The starting design was a 70-residue helical minibinder that lay with its first and third helices against a LuxR family transcriptional regulator from Bacteroidota.

Target sequence: MNKIDKKQLKAEFLDSKPLMGVLTIYNRVENKTYIADSLNLTALSNRIRFMLNMGQFDNKNLQADWNQLGEGNFLFENAVIIPFENDKIIDYKRVVHHAATELKSKVSETTSIY

Starting sequence: SEEQRRKAVELFLEVEKLAGNLDPEEVERFIEEIERETEGFEPEIRRTLLRAVRFELSQLRKYVEALENQ

Predicted starting complex, target first:
Amino acid sequence: MNKIDKKQLKAEFLDSKPLMGVLTIYNRVENKTYIADSLNLTALSNRIRFMLNMGQFDNKNLQADWNQLGEGNFLFENAVIIPFENDKIIDYKRVVHHAATELKSKVSETTSIY
Amino acid sequence: SEEQRRKAVELFLEVEKLAGNLDPEEVERFIEEIERETEGFEPEIRRTLLRAVRFELSQLRKYVEALENQ
């Protein structure tokens, strides 16, 4: 592979950055929602599901409902996705946190928040 | 058991530390170490842990394979 191909391939790899934004976990039985922000939504989702399945998640109300109702009653969604912008300097950690705070405010009008 | 669940979480968190590690041979050795350390665990705990670990590491391996194929 010549230098041009390698440089282009590396740019394509960087362009495939993990999705970032806000994850929701919706309890369809109790109408309750858990909300968390992340710079890597796939990794966050994997970790939370694992912790809940081990009984070791730090939100004890969500853990209790998970144990009682079972995983199949919870909907994991990437509720907000923050696009990456190559040509700007953006504090994405602050952006995803703000998005989660705003979503909590909206969701709390119709749904209990974990 | 609760002790096994706590150990499983400890092992998973070790995997998250490896998320920045791009050495495929270390990843395979870590999976083998997890299998050894969970020998005799309740099957559901062991299966759930290994599934979560393999998923996490598959994202790492995908990045490494992309770089190595350049």
């Amino acid at each position: 592979m010549n230098k041009i191909d390698k440089k282009q391939l590396k740019a394509e790899f960087l362009d495939s950055k993990p999705l970032m934004g806000v994850l929701t976990i919706y309890n369809r039985v109790e109408n309750k929602t858990y909300i968390a922000d992340s710079l890597n939504l796939t990794a966050l989702s994997n970790r939370i599901r694992f912790m809940l399945n081990m009984g070791q998640f730090d939100n004890k109300n969500l853990q209790a409902d998970w144990n009682q109702l079972g995983e199949g009653n919870f909907l994991f969604e990437n509720a907000v996705i923050i696009p990456f912008e190559n040509d700007k300097i953006i504090d994405y950690k602050r952006v995803v946190h703000h998005a989660a705070t705003e979503l909590k405010s909206k969701v709390s009008e119709t749904t209990s928040i974990y | 058991s609760e002790e096994q669940r706590r150990k499983a979480v400890e092992l998973f968190l070790e995997v998250e530390k490896l998320a920045g590690n791009l050495d495929p041979e270390e990843v395979e050795r870590f999976i083998e170490e997890i299998e050894r350390e969970t020998e005799g665990f309740e099957p559901e705990i062991r299966r759930t842990l290994l599934r979560a670990v393999r998923f996490e590491l598959s994202q790492l391996r995908k990045y490494v394979e992309a770089l190595e194929n350049q």

All structures described here were computed models of the two proteins together, and all binding outcomes were predicted from them, not measured.

The interface centered on a helical stretch of the target bearing the hydrophobic side chains of Phe50, Met51 and Met54. Binder residues Arg5, Val9, Phe12 and Leu13 met this patch from helix 1, and Ile45, Thr48, Leu49 and Ala52 from helix 3. Beside it, binder Glu16 formed a salt bridge with target Arg47, while binder Glu56 and the backbone of Ala52 hydrogen bonded to target Asn46. The rest of helix 3 reached target Thr42, Phe13 and Lys6. Each design was made from the parent sequence, meaning the best one up to that point.

The first design carried Phe12Leu, replacing a helix 1 ring that rested against target Arg47 and Phe50. Predicted binding was much weaker. Leucine reached both residues, but the binder shifted: its Ala8 met target Phe50, its Glu56 paired with target Arg47, and its Ala52 lost the backbone hydrogen bond to target Asn46. A flat ring may seat the binder here in a way that a branched side chain cannot.

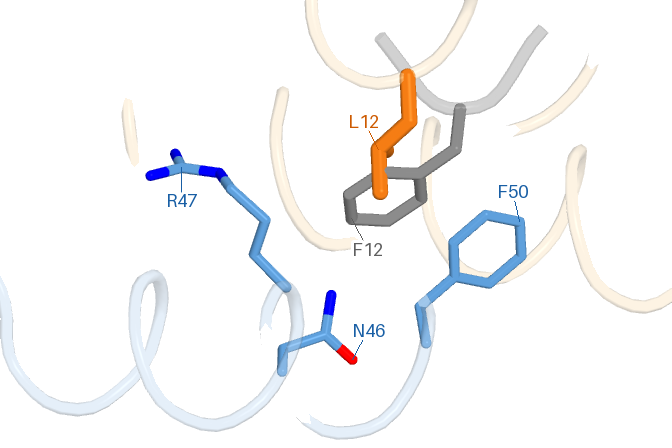
Phe12Leu beside target Asn46, Arg47 and Phe50, with the old side chain in gray, the new one in orange and target residues in blue. Only one of the repeated predictions is pictured each time, with dashes for its possible hydrogen bonds; the description keeps to bonds found in a majority of the models.

Ile45Met changed a helix 3 residue that touched target Met54. This design was predicted to bind far worse. Methionine kept that contact and binder Phe12 gained one with target Asn46, but binder Val9 no longer reached target Met54. The longer, more flexible chain may have disturbed the fit around that residue despite being similarly hydrophobic.

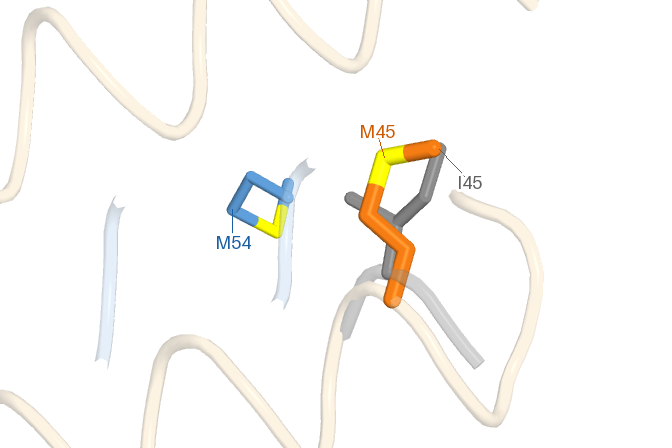
Ile45Met and target Met54, with the old binder laid onto the new pose.

Tyr63Phe removed the hydroxyl from a binder ring that leaned on target Phe13. The substitution was predicted to be neutral and was not kept. Phenylalanine made the same contact, suggesting that the hydroxyl contributed little in this setting.

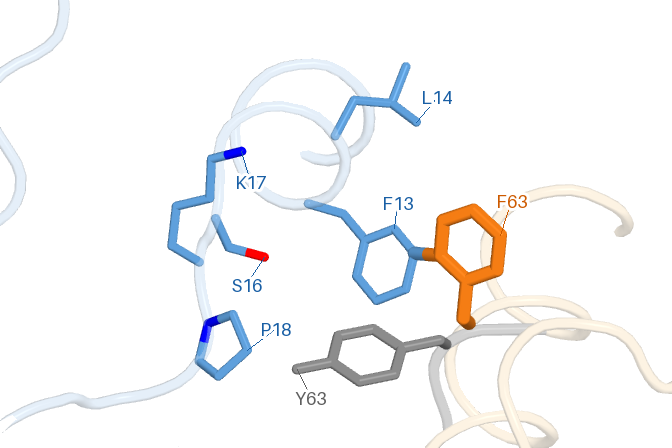
Tyr63Phe with target Phe13, Leu14, Ser16, Lys17 and Pro18.

The next design combined Phe12His, Phe55Leu and Leu67Ala. In the parent sequence, Phe12 lay against target Arg47 and Phe50, Phe55 against target Thr42 and Asn46, and Leu67 had no consistent partner. Computed binding stayed about level, and the parent sequence was retained. His12 kept only target Phe50, while Leu55 grazed target Asn46 and Ala67 grazed target Phe13. Target Asn46 traded its hydrogen bonds to binder Ala52 and Glu56 for one to Gln59, and binder Arg5 reached target Gln56. Histidine may have supplied the flat ring that leucine lacked at position 12, although the accompanying substitutions could have offset a loss.

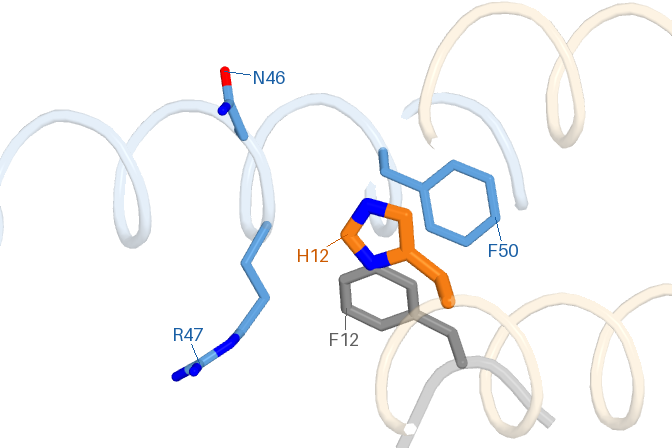
Phe12His with target Asn46, Arg47 and Phe50.

Near the start of helix 1, Arg5Asp reversed the charge of a residue lying against target Met54. Computed binding went down. Aspartate still touched Met54, and binder Tyr63 picked up target Leu9, so the contacts did not readily explain the decline. Possibly a short carboxylate is a poorer neighbor for methionine than the long hydrocarbon stem of arginine.

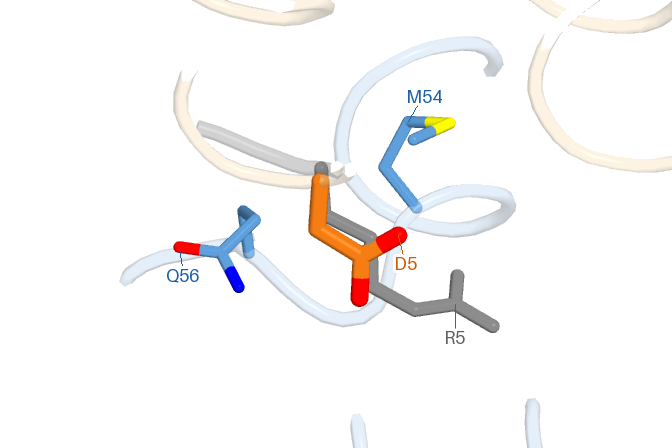
Arg5Asp near target Met54 and Gln56, with the old binder superimposed on the new pose.

Leu49Asn put a polar amide where the binder's leucine had pressed on target Phe50. It was predicted to be strongly deleterious, and the binder could no longer be placed on the target with confidence. Asparagine is costly to bury without hydrogen bond partners, so this position probably needed a hydrophobic side chain to cover the ring.

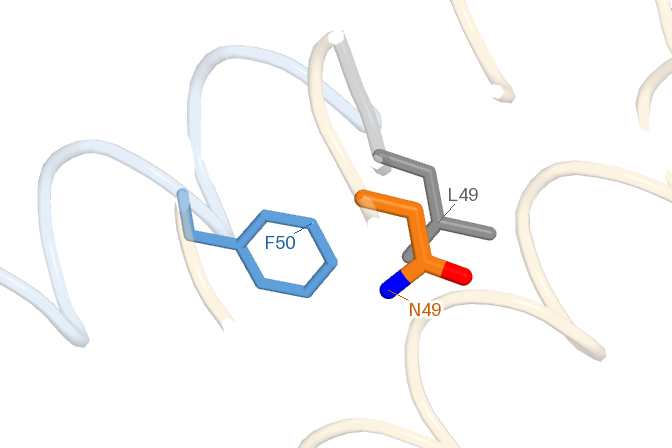
Leu49Asn with target Phe50.

Ala8Leu, Leu67Ile and Asn69Tyr were introduced together. Binder Ala8 had only brushed target Phe50 and Met54, Leu67 had no lasting contact, and Asn69 just reached target Met1. The combination was expected to hurt binding considerably. Leu8 now pressed on target Met54 and Ile67 on target Leu9, while Tyr69 found no regular partner. Crowding at position 8, next to the central patch, was a plausible cause, but this design could not separate the three effects.

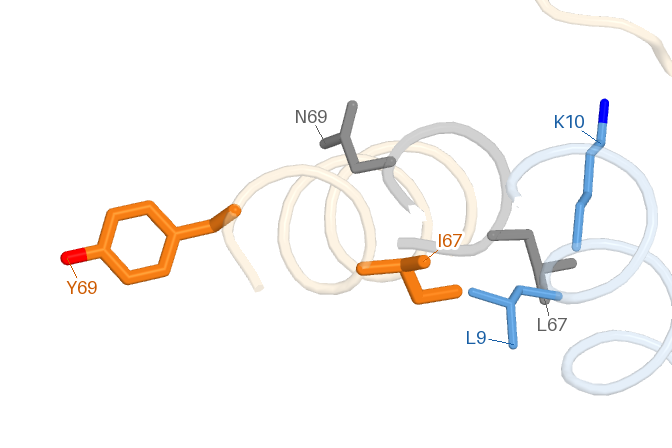
Leu67Ile and Asn69Tyr near target Leu9 and Lys10, with the old binder laid onto the new pose.

Ala66Lys added a positive charge late in helix 3, where alanine made no sustained contact with the target. Predicted binding was essentially unchanged, and alanine stayed. Lysine did not engage the target either, and presumably pointed into solvent.

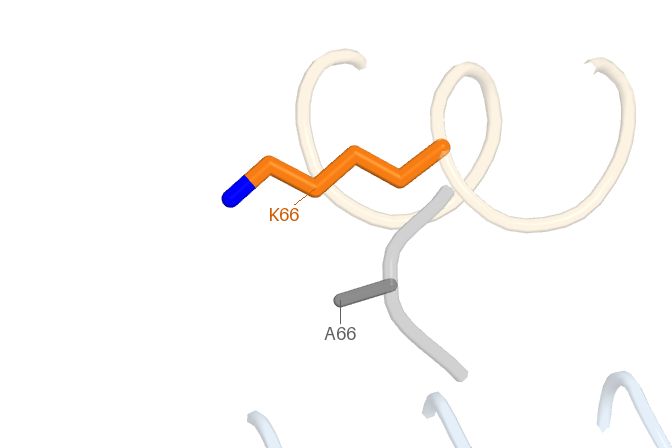
Ala66Lys, with the old binder overlaid on the new pose and no target residue close enough to draw.

Another design joined Ala8Leu to Ala66Val and Leu67Ala. Of the original binder residues, Ala8 lightly touched target Phe50 and Met54, and the other two had no stable contacts. Computed binding fell sharply. Leu8 again met target Met54, Val66 met target Phe13, and Ala67 remained unengaged. Both designs containing Ala8Leu had now fared badly, which cast suspicion on added bulk there without isolating it.

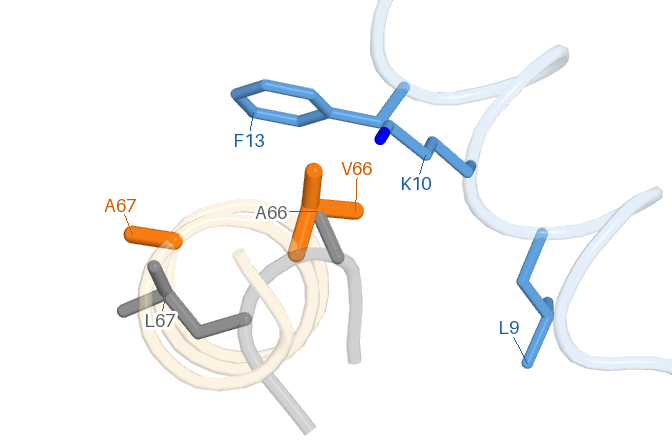
Leu67Ala and Ala66Val near target Leu9, Lys10 and Phe13, with the old binder laid onto the new pose.

Lys17Arg exchanged one basic residue for another at a helix 1 position with no persistent target contact. The design was predicted to bind about as well as the parent sequence and was not carried forward. Arginine likewise found no partner, consistent with a position outside the interface.

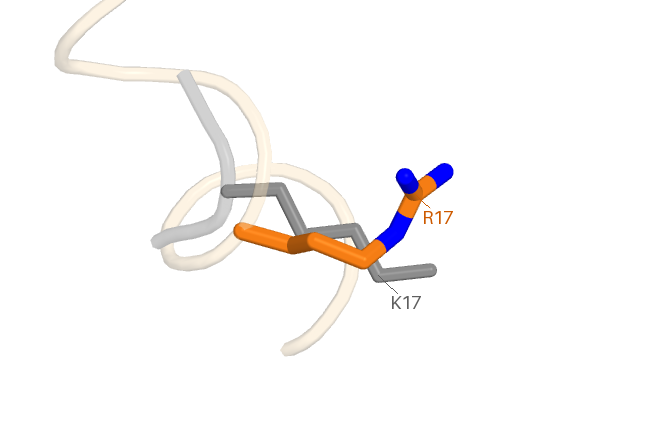
Lys17Arg, with the old binder superimposed on the new pose and no target residue within drawing range.

Ala8Gln altered only the small binder residue that skimmed target Phe50 and Met54. Predicted binding was far weaker, and the model gave no reliable arrangement of the complex. With large losses accompanying both polar glutamine and hydrophobic leucine, the simplest inference was that position 8 had little room for a larger side chain of either kind.

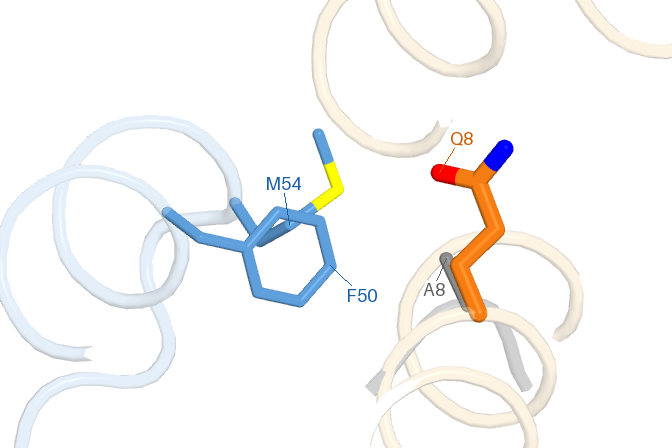
Ala8Gln beside target Phe50 and Met54, with the variant laid onto the earlier design's pose.

Ala52Ile, Phe55His and Ala66Leu all fell on helix 3. Ala52 had touched target Phe50 and bonded through its backbone to target Asn46, Phe55 had covered target Thr42 and Asn46, and Ala66 had no regular partner. Together they were predicted to be highly deleterious. Ile52 contacted target Asn46 and Phe50 without the hydrogen bond, His55 and Leu66 only grazed target Asn46 and Leu9 respectively, and binder Ile45 lost target Met54. Isoleucine may have held the helix away from the target, though reduced packing at position 55 could also have contributed.

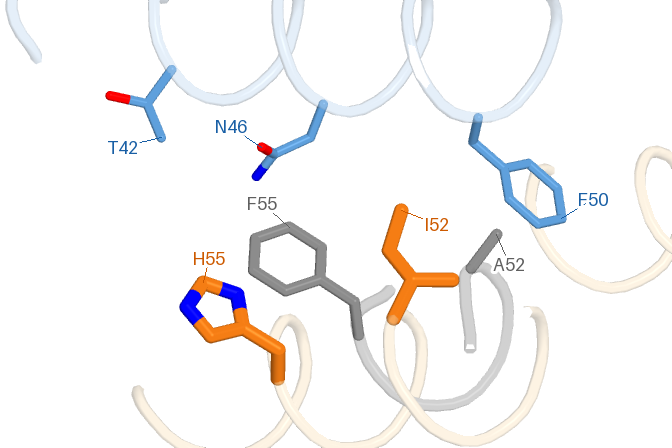
Ala52Ile and Phe55His with target Thr42, Asn46 and Phe50.

Val9Ile slightly enlarged a binder residue nestled among target Phe50, Met51, Met54 and Gln56. It was expected neither to help nor to hurt appreciably, and valine was retained. Isoleucine kept the same neighbors. Elsewhere, binder Asp23 reached target Lys10, binder Arg51 formed a salt bridge with target Glu71, and binder Gln59 met target Phe13, while binder Leu13 lost target Met51. The gains and the loss may have canceled, or each may have mattered little.

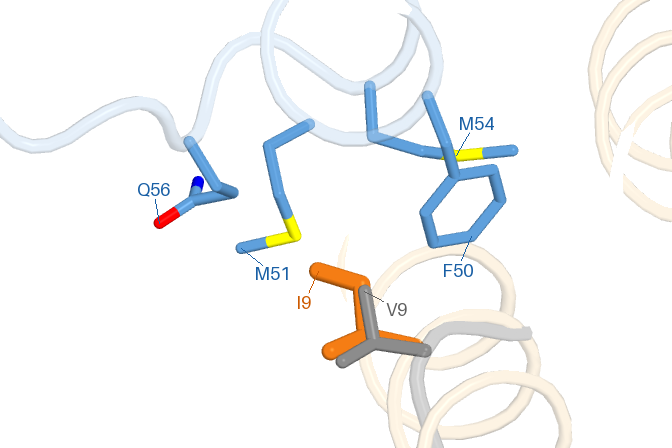
Val9Ile among target Phe50, Met51, Met54 and Gln56, with the old binder laid onto the new pose.

Gly20Ser replaced a helix 1 glycine that had no consistent contact with the target. Predicted binding was stronger, and this design became the parent sequence. Serine did not engage the target either, and binder Glu16 kept its salt bridge to target Arg47 while losing its packing against it. These contacts did not explain the gain. Serine restricts the backbone more than glycine and may have steadied the helix.

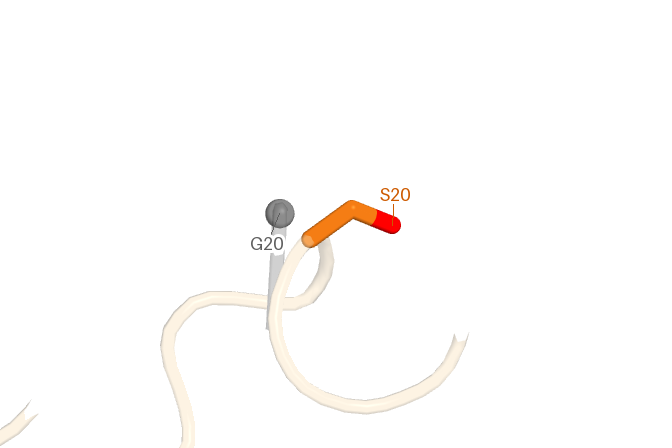
Gly20Ser, with the old binder overlaid on the new pose and no target residue near enough to show.

Glu56Arg, Ser58Asp and Gln59Leu were then made in helix 3. Glu56 had hydrogen bonded to target Asn46, Ser58 had no lasting contact, and Gln59 rested on target Thr42. Computed binding went up, and all three joined Ser20 in the parent sequence. Arg56 gave up the hydrogen bond and lay against target Ala43, Leu59 covered target Thr42 and Ala43, and Asp58 stayed uninvolved. Binder Glu16 also regained its packing against target Arg47. Better nonpolar coverage of the methyl groups of target Thr42 and Ala43 was a likely reason, but no single substitution could be credited.

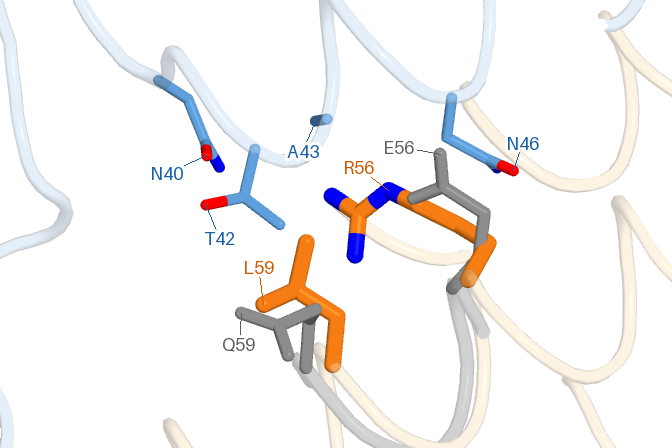
Glu56Arg and Gln59Leu with target Asn40, Thr42, Ala43 and Asn46.

Glu16Tyr placed an aromatic ring where the binder's glutamate had lain along target Arg47 and formed a salt bridge with it. The design was predicted to bind much worse, and its position on the target became uncertain. Losing the complementary charge probably mattered, although the bulk of tyrosine may also have interfered.

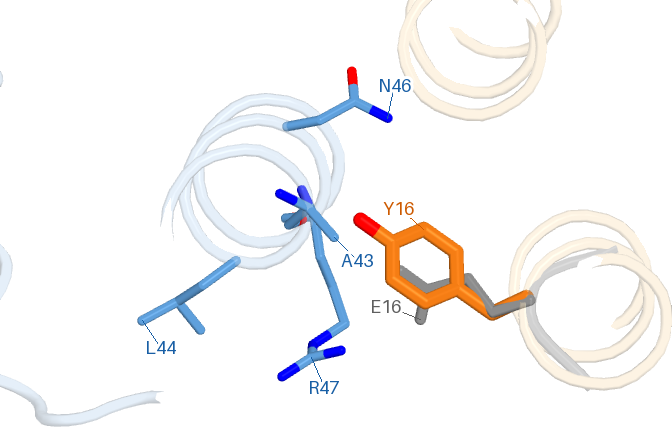
Glu16Tyr near target Ala43, Leu44, Asn46 and Arg47, with the variant laid onto the earlier design's pose.

The best design overall carried Gly20Ser, Glu56Arg, Ser58Asp and Gln59Leu, and its predicted binding was much stronger than that of the starting design.

Final sequence: SEEQRRKAVELFLEVEKLASNLDPEEVERFIEEIERETEGFEPEIRRTLLRAVRFRLDLLRKYVEALENQ

Its confidently modeled interface preserved the hydrophobic center and included a hydrogen bond from binder Glu2 to target Gln56. At the other end, binder Tyr63, Ala66 and Gln70 gathered around target Ser16, with Gln70 hydrogen bonding to it and Tyr63 also touching target Pro18.

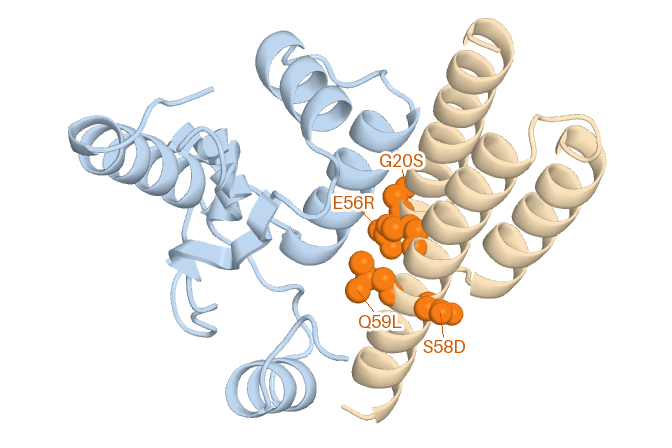
The final complex, with the target in pale blue, the binder in pale orange and side chains that differ from the start as orange spheres.

Against this target, the predictions favored a closely fitted hydrophobic surface over target Phe50, Met51 and Met54. On the binder, that meant valine or isoleucine at 9, a flat ring at 12, isoleucine at 45 and leucine at 49, flanked by Arg5, Leu13 and Thr48. They also favored glutamate at 16 opposite target Arg47, and alanine at 8 and probably at 52. Arg56 and Leu59 over target Thr42 and Ala43 were favored as a set with Asp58, as was serine over glycine at 20, away from the interface. Binder positions 17, 63 and 66 tolerated the single substitutions tried. The changes to avoid were added bulk at 8 and perhaps 52, aspartate at 5, leucine at 12, tyrosine at 16, methionine at 45 and a polar side chain at 49.